Biochemist: The target is an NPCBM/NEW2 domain-containing protein from Streptomyces: MGSVDLRGRTYPQSVSLRVDRDTLPANDVEYSLGGSWKRFVATIGVSDDSPTGGSLTFELNGDNRILYMQQLSKGDPRELRFAVAGMQTLKLKVKFTRGEYYDNYSHGVWGDARLEK

The starting nanobody is: QVQLVESGGGVVQPGRSLRLSCAASGSTSRINNVGWYRQAPGKQRELVASILIDNGITNYADSVKGRFTISRDNSKNTMYLQMNSLKPEDTAVYYCYALLLDPLSPRSVESYEYWGQGTQVTVSS

Co-folded model of the target and the binder:
């Protein structure tokens, strides 16, 4: 976890997932919740230091069901506040959707990603 | 507020079929994800099947793939779980759920989750 900027705003506790059009078109991280948490909160977006012109698809999965799926471009972050009560697993997934120019890679960011009781 | 009512549970022999129903009422226009969990005695609740409303993507637990089918009837705000080739391992209380999305602004979305009371399915000789 580290600090990342989305639309000029710093998110110091972020999960950043690199994707590459040709070699790693999707990336994810999975967490065991153990049924102990009520909400997942994050601001998702394409990092400011990613190449221009791309878009990524963000997917939030709980217990292998898709809770949310959204395509985002750089400069268009979204705040998510999602119910995860009773869920055993949570997967944060980013998929390369579209790029421009020499736009072979991007970082999909789950800014200040956290669980709340 | 959304209310969910399950029906269709019962006792059946192995190899038989059941169809569960889940009727939704209340503020149903914001429902984005629906499906079924089950909980057997002494076990944790597990996902059985789900549908993402916006694009129709379904997911199934590996243990039920090929045997169970989730479907919905938008005109009646009702979803179904068709359970074929039932096994004793399918014995559980089955709960329907609905996940609602509340888009507070173009840049922010919240979700809320509602659950039914559960319906018992028992598969035994």
């Amino acid at each position: 976890m580290g600090s990342v900027d989305l639309r000029g705003r710093t998110y110091p506790q972020s999960v950043s997932l690199r994707v590459d059009r040709d070699t790693l078109p999707a990336n994810d991280v999975e967490y065991s919740l153990g049924g102990s948490w009520k909400r997942f909160v994050a601001t998702i977006g394409v990092s400011d230091d990613s190449p221009t012109g791309g878009s990524l698809t963000f997917e939030l999965n709980g217990d292998n069901r898709i809770l949310y799926m959204q395509q985002l471009s750089k400069g268009d972050p979204r705040e998510l506040r999602f119910a995860v009560a009773g869920m055993q697993t949570l997967k944060l997934k980013v998929k390369f959707t579209r790029g421009e120019y020499y736009d072979n890679y991007s970082h999909g960011v789950w800014g200040d990603a956290r669980l709340e009781k | 507020q959304v209310q969910l009512v399950e029906s269709g549970g019962g006792v059946v022999q192995p190899g038989r079929s059941l169809r569960l129903s889940c009727a939704a009422s209340g503020s149903t226009s914001r429902i984005n994800n629906v499906g079924w969990y089950r909980q057997a005695p002494g076990k944790q609740r597990e996902l059985v099947a789900s549908i993402l409303i916006d694009n129709g993507i379904t997911n199934y637990a590996d243990s039920v793939k090929g045997r169970f089918t989730i479907s919905r009837d938008n005109s009646k705000n009702t979803m179904y779980l068709q359970m074929n080739s039932l096994k004793p391992e399918d014995t559980a209380v089955y709960y329907c759920y609905a996940l609602l999305l509340d888009p507070l602004s173009p840049r922010s979305v919240e979700s809320y989750e509602y659950w039914g009371q559960g319906t018992q399915v028992t598969v035994s000789s």

Where do they meet?

Structural biologist: Mainly along the target's strands. CDR1, CDR2 and some framework residues gather around target R65 and I66. CDR3 also reaches that arginine, pairs backbones with target E79 and R81, and covers target Y68, L80 and F82. Numbering is sequential along each chain, not an antibody scheme. All structures and binding changes here are computed, not measured.

Biochemist: Do N33R, L101F and V109A together weaken binding?

Structural biologist: Yes, predicted binding falls sharply. In the parent sequence, CDR1's N33 hydrogen-bonds to the backbone of target I66, while CDR3's L101 and V109 cover the hydrophobic patch around target Y68. The variant cannot be placed reliably, so no single edit can be blamed.

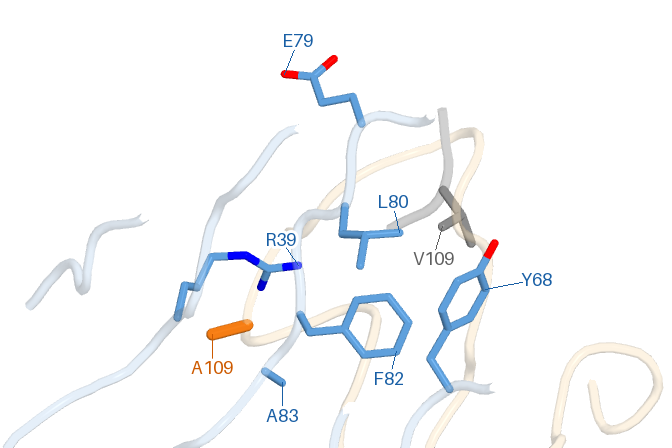
V109A laid onto the parent's pose near target Y68, L80 and F82, with the old side chain gray, the new orange and target residues blue. Dashes in these pictures mark polar contacts in a single prediction; the text counts only contacts that most of the models share.

Biochemist: Do N33T and Y97E disrupt association with the target?

Structural biologist: No, predicted association improves, and both join the parent sequence. T33 trades the bond to target I66 for hydrogen bonds with target R65. In CDR3, E97 forms a salt bridge with that arginine, replacing tyrosine's hydrogen bond and packing. Binder E113 loses its own bridge there, while N32 gains a bond to the backbone of target L67. The pair probably suits the arginine better, though their shares are unknown.

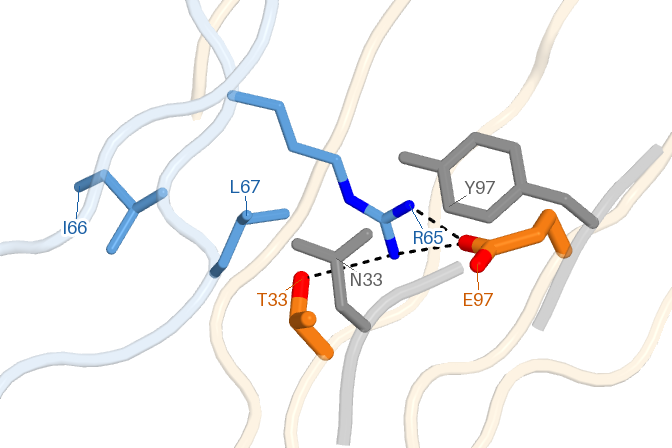
N33T and Y97E beside target R65, I66 and L67.

Biochemist: V34H with L104Y: keep or toss?

Structural biologist: Either; predicted binding is about the same, so the parent sequence stays. Position 34 in CDR1 only grazes target R65 before and after, and CDR3's Y104 rests against target R81 as leucine does.

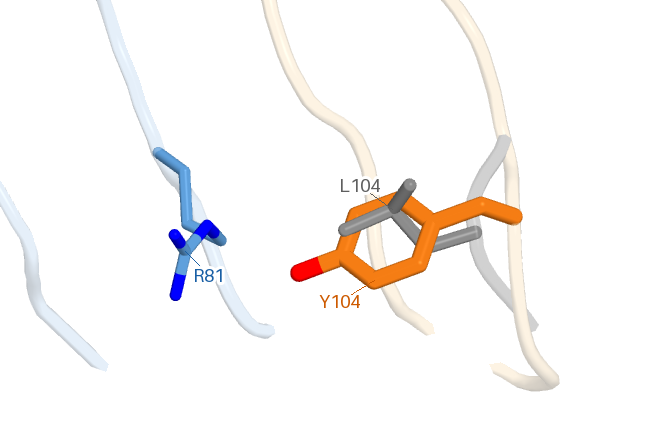
L104Y beside target R81.

Biochemist: Where does G35R stand relative to the parent sequence?

Structural biologist: Far behind in predicted binding. G35 in CDR1 lies just within reach of target R65, and the variant has no dependable pose. A bulky positive side chain there probably crowds and repels the target's arginine.

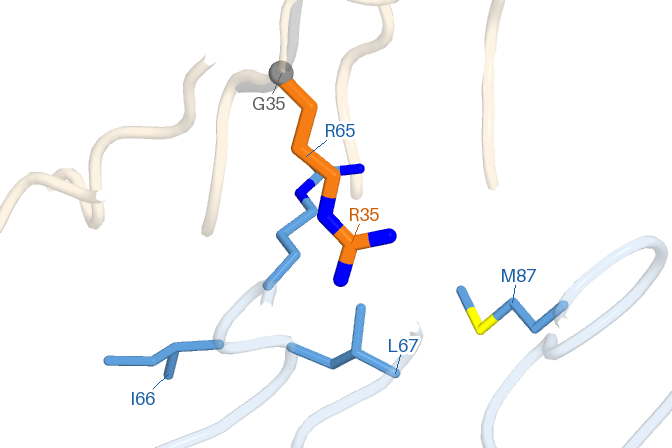
G35R laid onto the parent's pose near target R65, I66 and L67.

Biochemist: Does V109D weaken binding?

Structural biologist: Yes, greatly, in the prediction. This CDR3 position retains its backbone bonds to target E79 and R81 and gains a salt bridge with target R78, but loses valine's packing against target Y68 and L80. The charge pair apparently cannot repay that lost hydrophobic contact.

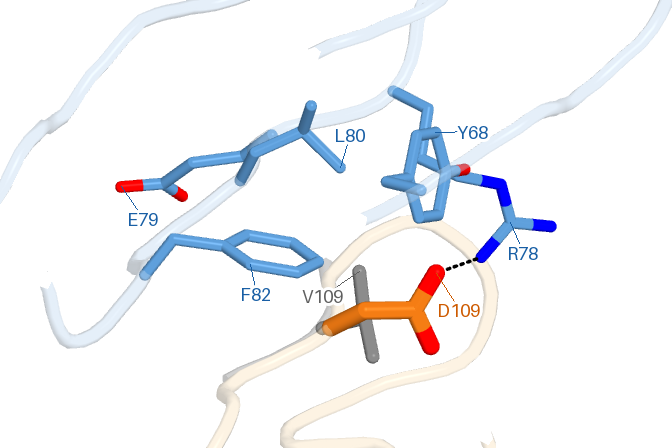
V109D among target Y68, R78 and L80.

Biochemist: Does L99Q disrupt association?

Structural biologist: No, it is predicted to promote association, and it enters the parent sequence. Leucine in CDR3 simply leans on target L67. Glutamine hydrogen-bonds to that residue's backbone and contacts target F82, which binder V109 now touches too. The amide likely satisfies a backbone group that leucine cannot.

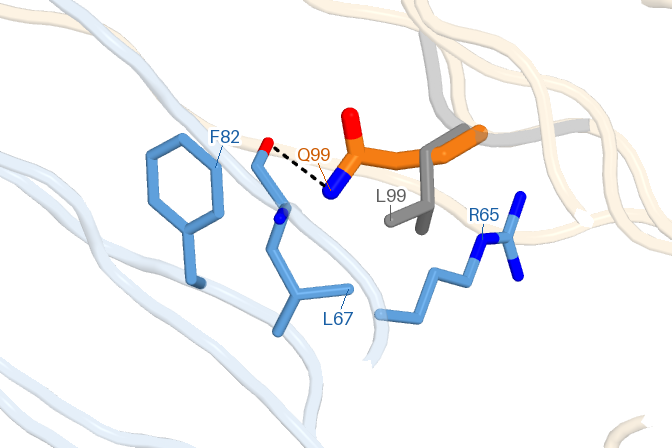
L99Q near target L67 and F82.

Biochemist: E97L with E113I: keep or toss?

Structural biologist: Toss; modelled binding is much worse. Of these CDR3 edits, E113I preserves contact with target A83, whereas E97L removes the salt bridge to target R65. Binder T33 also loses its backbone bond to that arginine. The missing charge at 97 is the likelier cause, although this step does not isolate it.

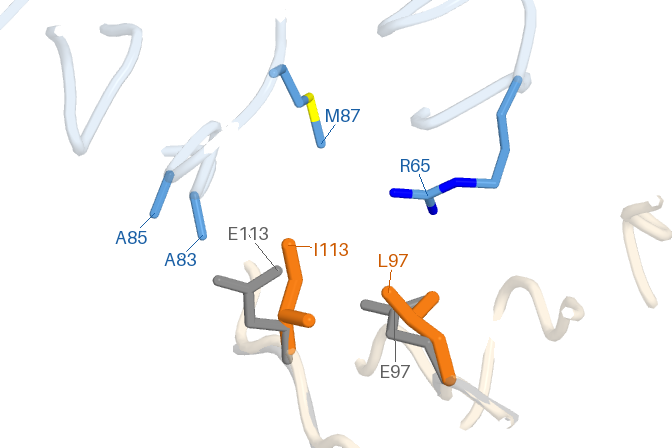
E97L and E113I near target R65 and A83.

Biochemist: Where does D54G stand against the parent sequence?

Structural biologist: About level in predicted binding, and it is not carried forward. Neither residue at this CDR2 position makes lasting contact with the target.

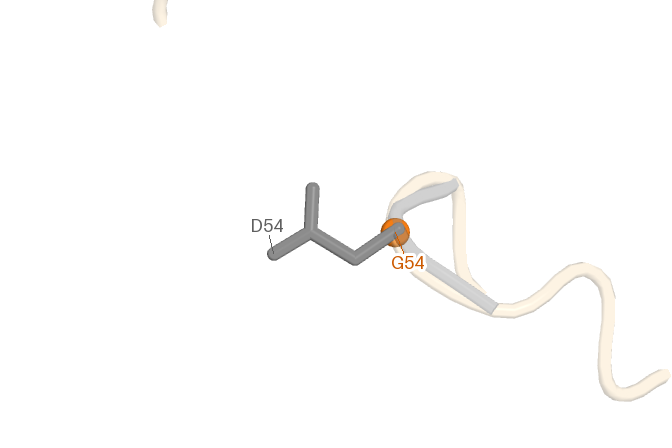
D54G, with no target residue close enough to draw.

Biochemist: Do T33S and S50E weaken binding?

Structural biologist: Yes, they are predicted to. In CDR2, S50 rests against target R65; glutamate adds a salt bridge there, plus packing and a hydrogen bond with target I66. But S33 lacks threonine's backbone bond to the arginine, binder N32 releases target L67, and Q99 leaves target F82. Those losses may outweigh the gains.

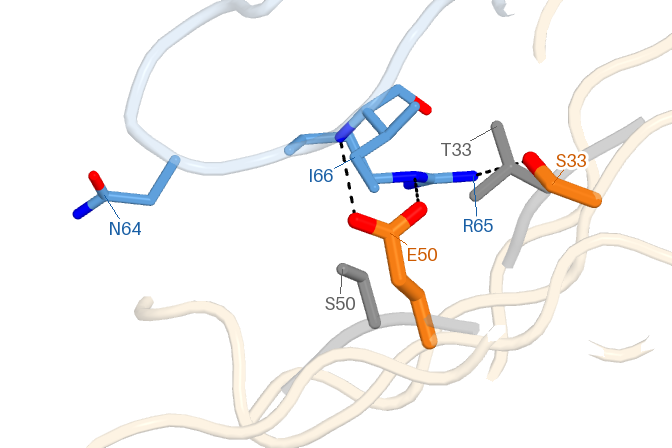
T33S and S50E beside target N64, R65 and I66.

Biochemist: Do T33N and I57K disrupt association?

Structural biologist: Yes, computed association weakens. N33 regains its bond to target I66 and still hydrogen-bonds to target R65, but without threonine's backbone bond. In CDR2, K57 contacts target I66 where isoleucine contacts target M69. Either exchange could be responsible.

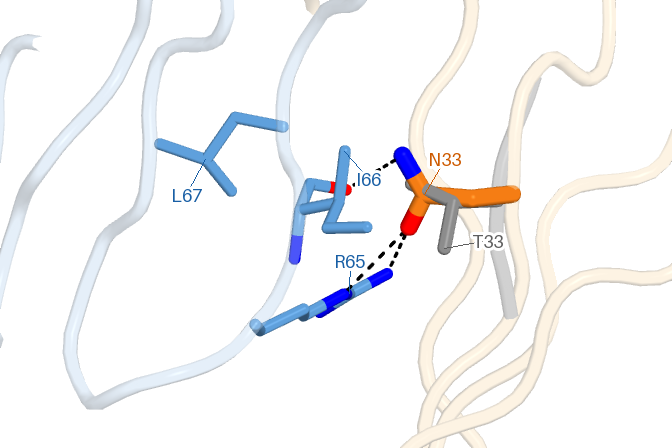
T33N beside target R65, I66 and L67.

Biochemist: S50D: keep or toss?

Structural biologist: Toss; predicted binding drops steeply. Aspartate keeps serine's contact with target R65 and adds a salt bridge, yet binder L52 loses target I66 and binder R107 loses a bridge to target D76. Both acids tried at 50 appear in poorer designs, perhaps because another negative charge is hard to accommodate when E97 already pairs with the arginine.

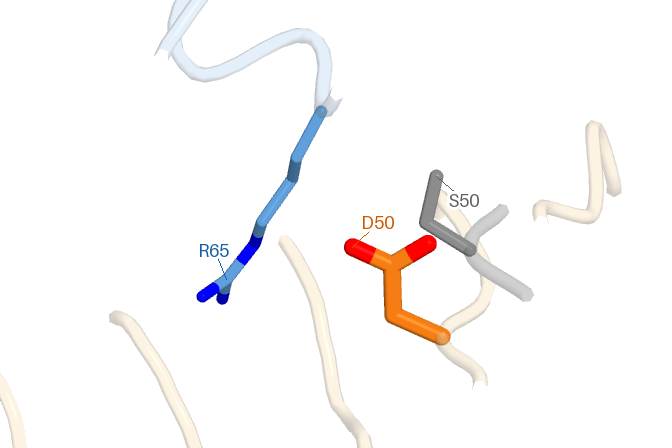
S50D beside target R65.

Biochemist: Where does the variant with I57K, E97Y and Q99L stand?

Structural biologist: Far behind the parent sequence in the prediction, with no trustworthy pose. It removes the acid that pairs with target R65, the amide that bonds to target L67 and the isoleucine against target M69. Those losses plausibly add up.

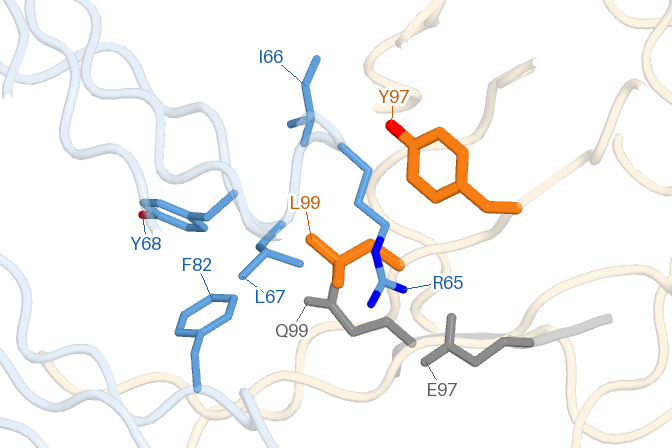
E97Y and Q99L with target R65, L67 and F82.

Biochemist: Do V34Q, N59Q and S111E weaken binding?

Structural biologist: Yes, modelled binding declines, and the pose shifts. Q34 still only brushes target R65, and CDR2's Q59 keeps its bond to target N64 while adding one to target I66. In CDR3, however, E111 gives up serine's contacts with target R81, F82 and A83, and Q99 loses its hold too. Disturbed strand pairing is a plausible cause.

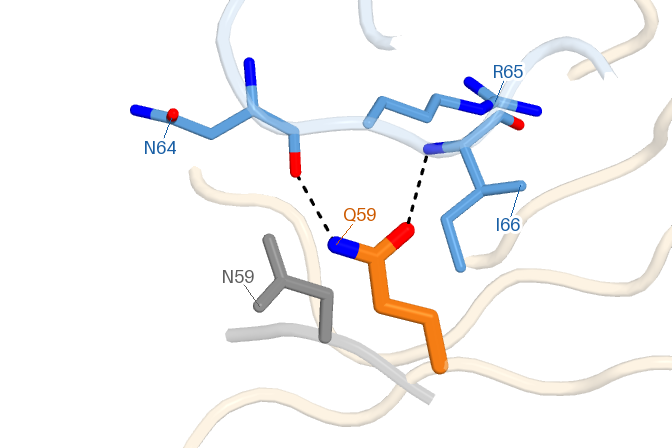
N59Q beside target N64, R65 and I66.

Biochemist: Do I53V and Q99L disrupt association?

Structural biologist: Yes, association is expected to suffer. Position 53 in CDR2 has no stable target contact either way. L99 lies against target L67 and F82 but loses the hydrogen bond, and V109 slips off target F82. That agrees with the earlier step favoring glutamine.

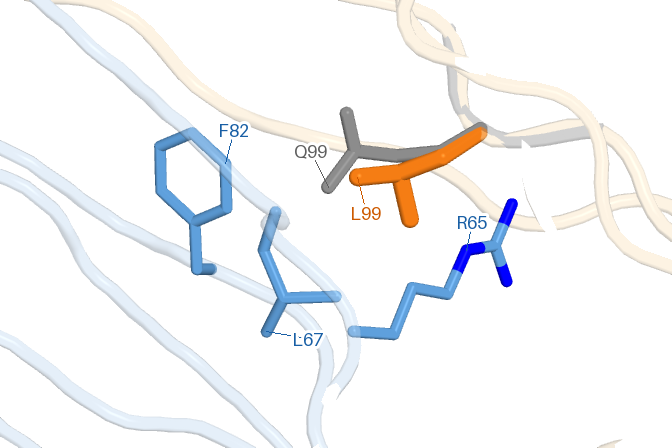
Q99L near target L67 and F82.

Biochemist: L52Y, L104R and E113D: keep or toss?

Structural biologist: Keep; predicted binding improves, and all three join the parent sequence. In CDR2, Y52 retains leucine's contacts with target I66 and M69, reaches target Y68 and hydrogen-bonds to the methionine's backbone. R104 loses a faint contact with target R81, and D113 draws back from target A83. Tyrosine looks like the main contributor, but it is never tried alone.

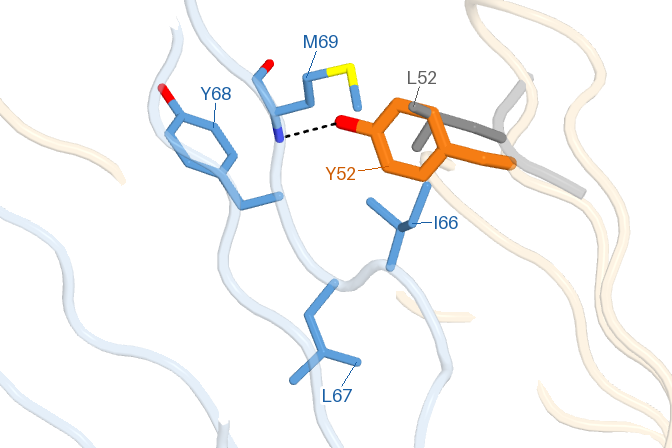
L52Y beside target I66, Y68 and M69.

Biochemist: Which design is best overall?

Structural biologist: The one carrying N33T, L52Y, Y97E, L99Q, L104R and E113D. Its interface is confidently modelled, and its predicted binding is far better than the start's: QVQLVESGGGVVQPGRSLRLSCAASGSTSRINTVGWYRQAPGKQRELVASIYIDNGITNYADSVKGRFTISRDNSKNTMYLQMNSLKPEDTAVYYCEAQLLDPRSPRSVESYDYWGQGTQVTVSS

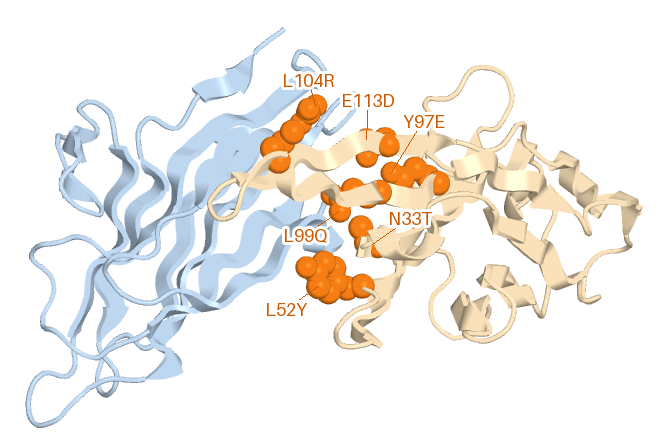
The final complex, with the target pale blue, the binder pale orange and side chains that differ from the start as orange spheres.

Biochemist: What does this target want from a binder?

Structural biologist: The predictions favor threonine at 33 and glutamate at 97 around target R65, with small, uncharged residues at 35 and 50. They favor side chains that bond to the target's backbone: glutamine at 99 for target L67, and probably tyrosine at 52 for target M69. In CDR3, they favor a hydrophobic residue like valine at 109 and preserved backbone pairing through 109 and 111. They disfavor arginine at 35, acids at 50 or 109, and possibly glutamate at 111. An extra salt bridge is no assurance of better predicted binding when it costs existing packing or hydrogen bonds.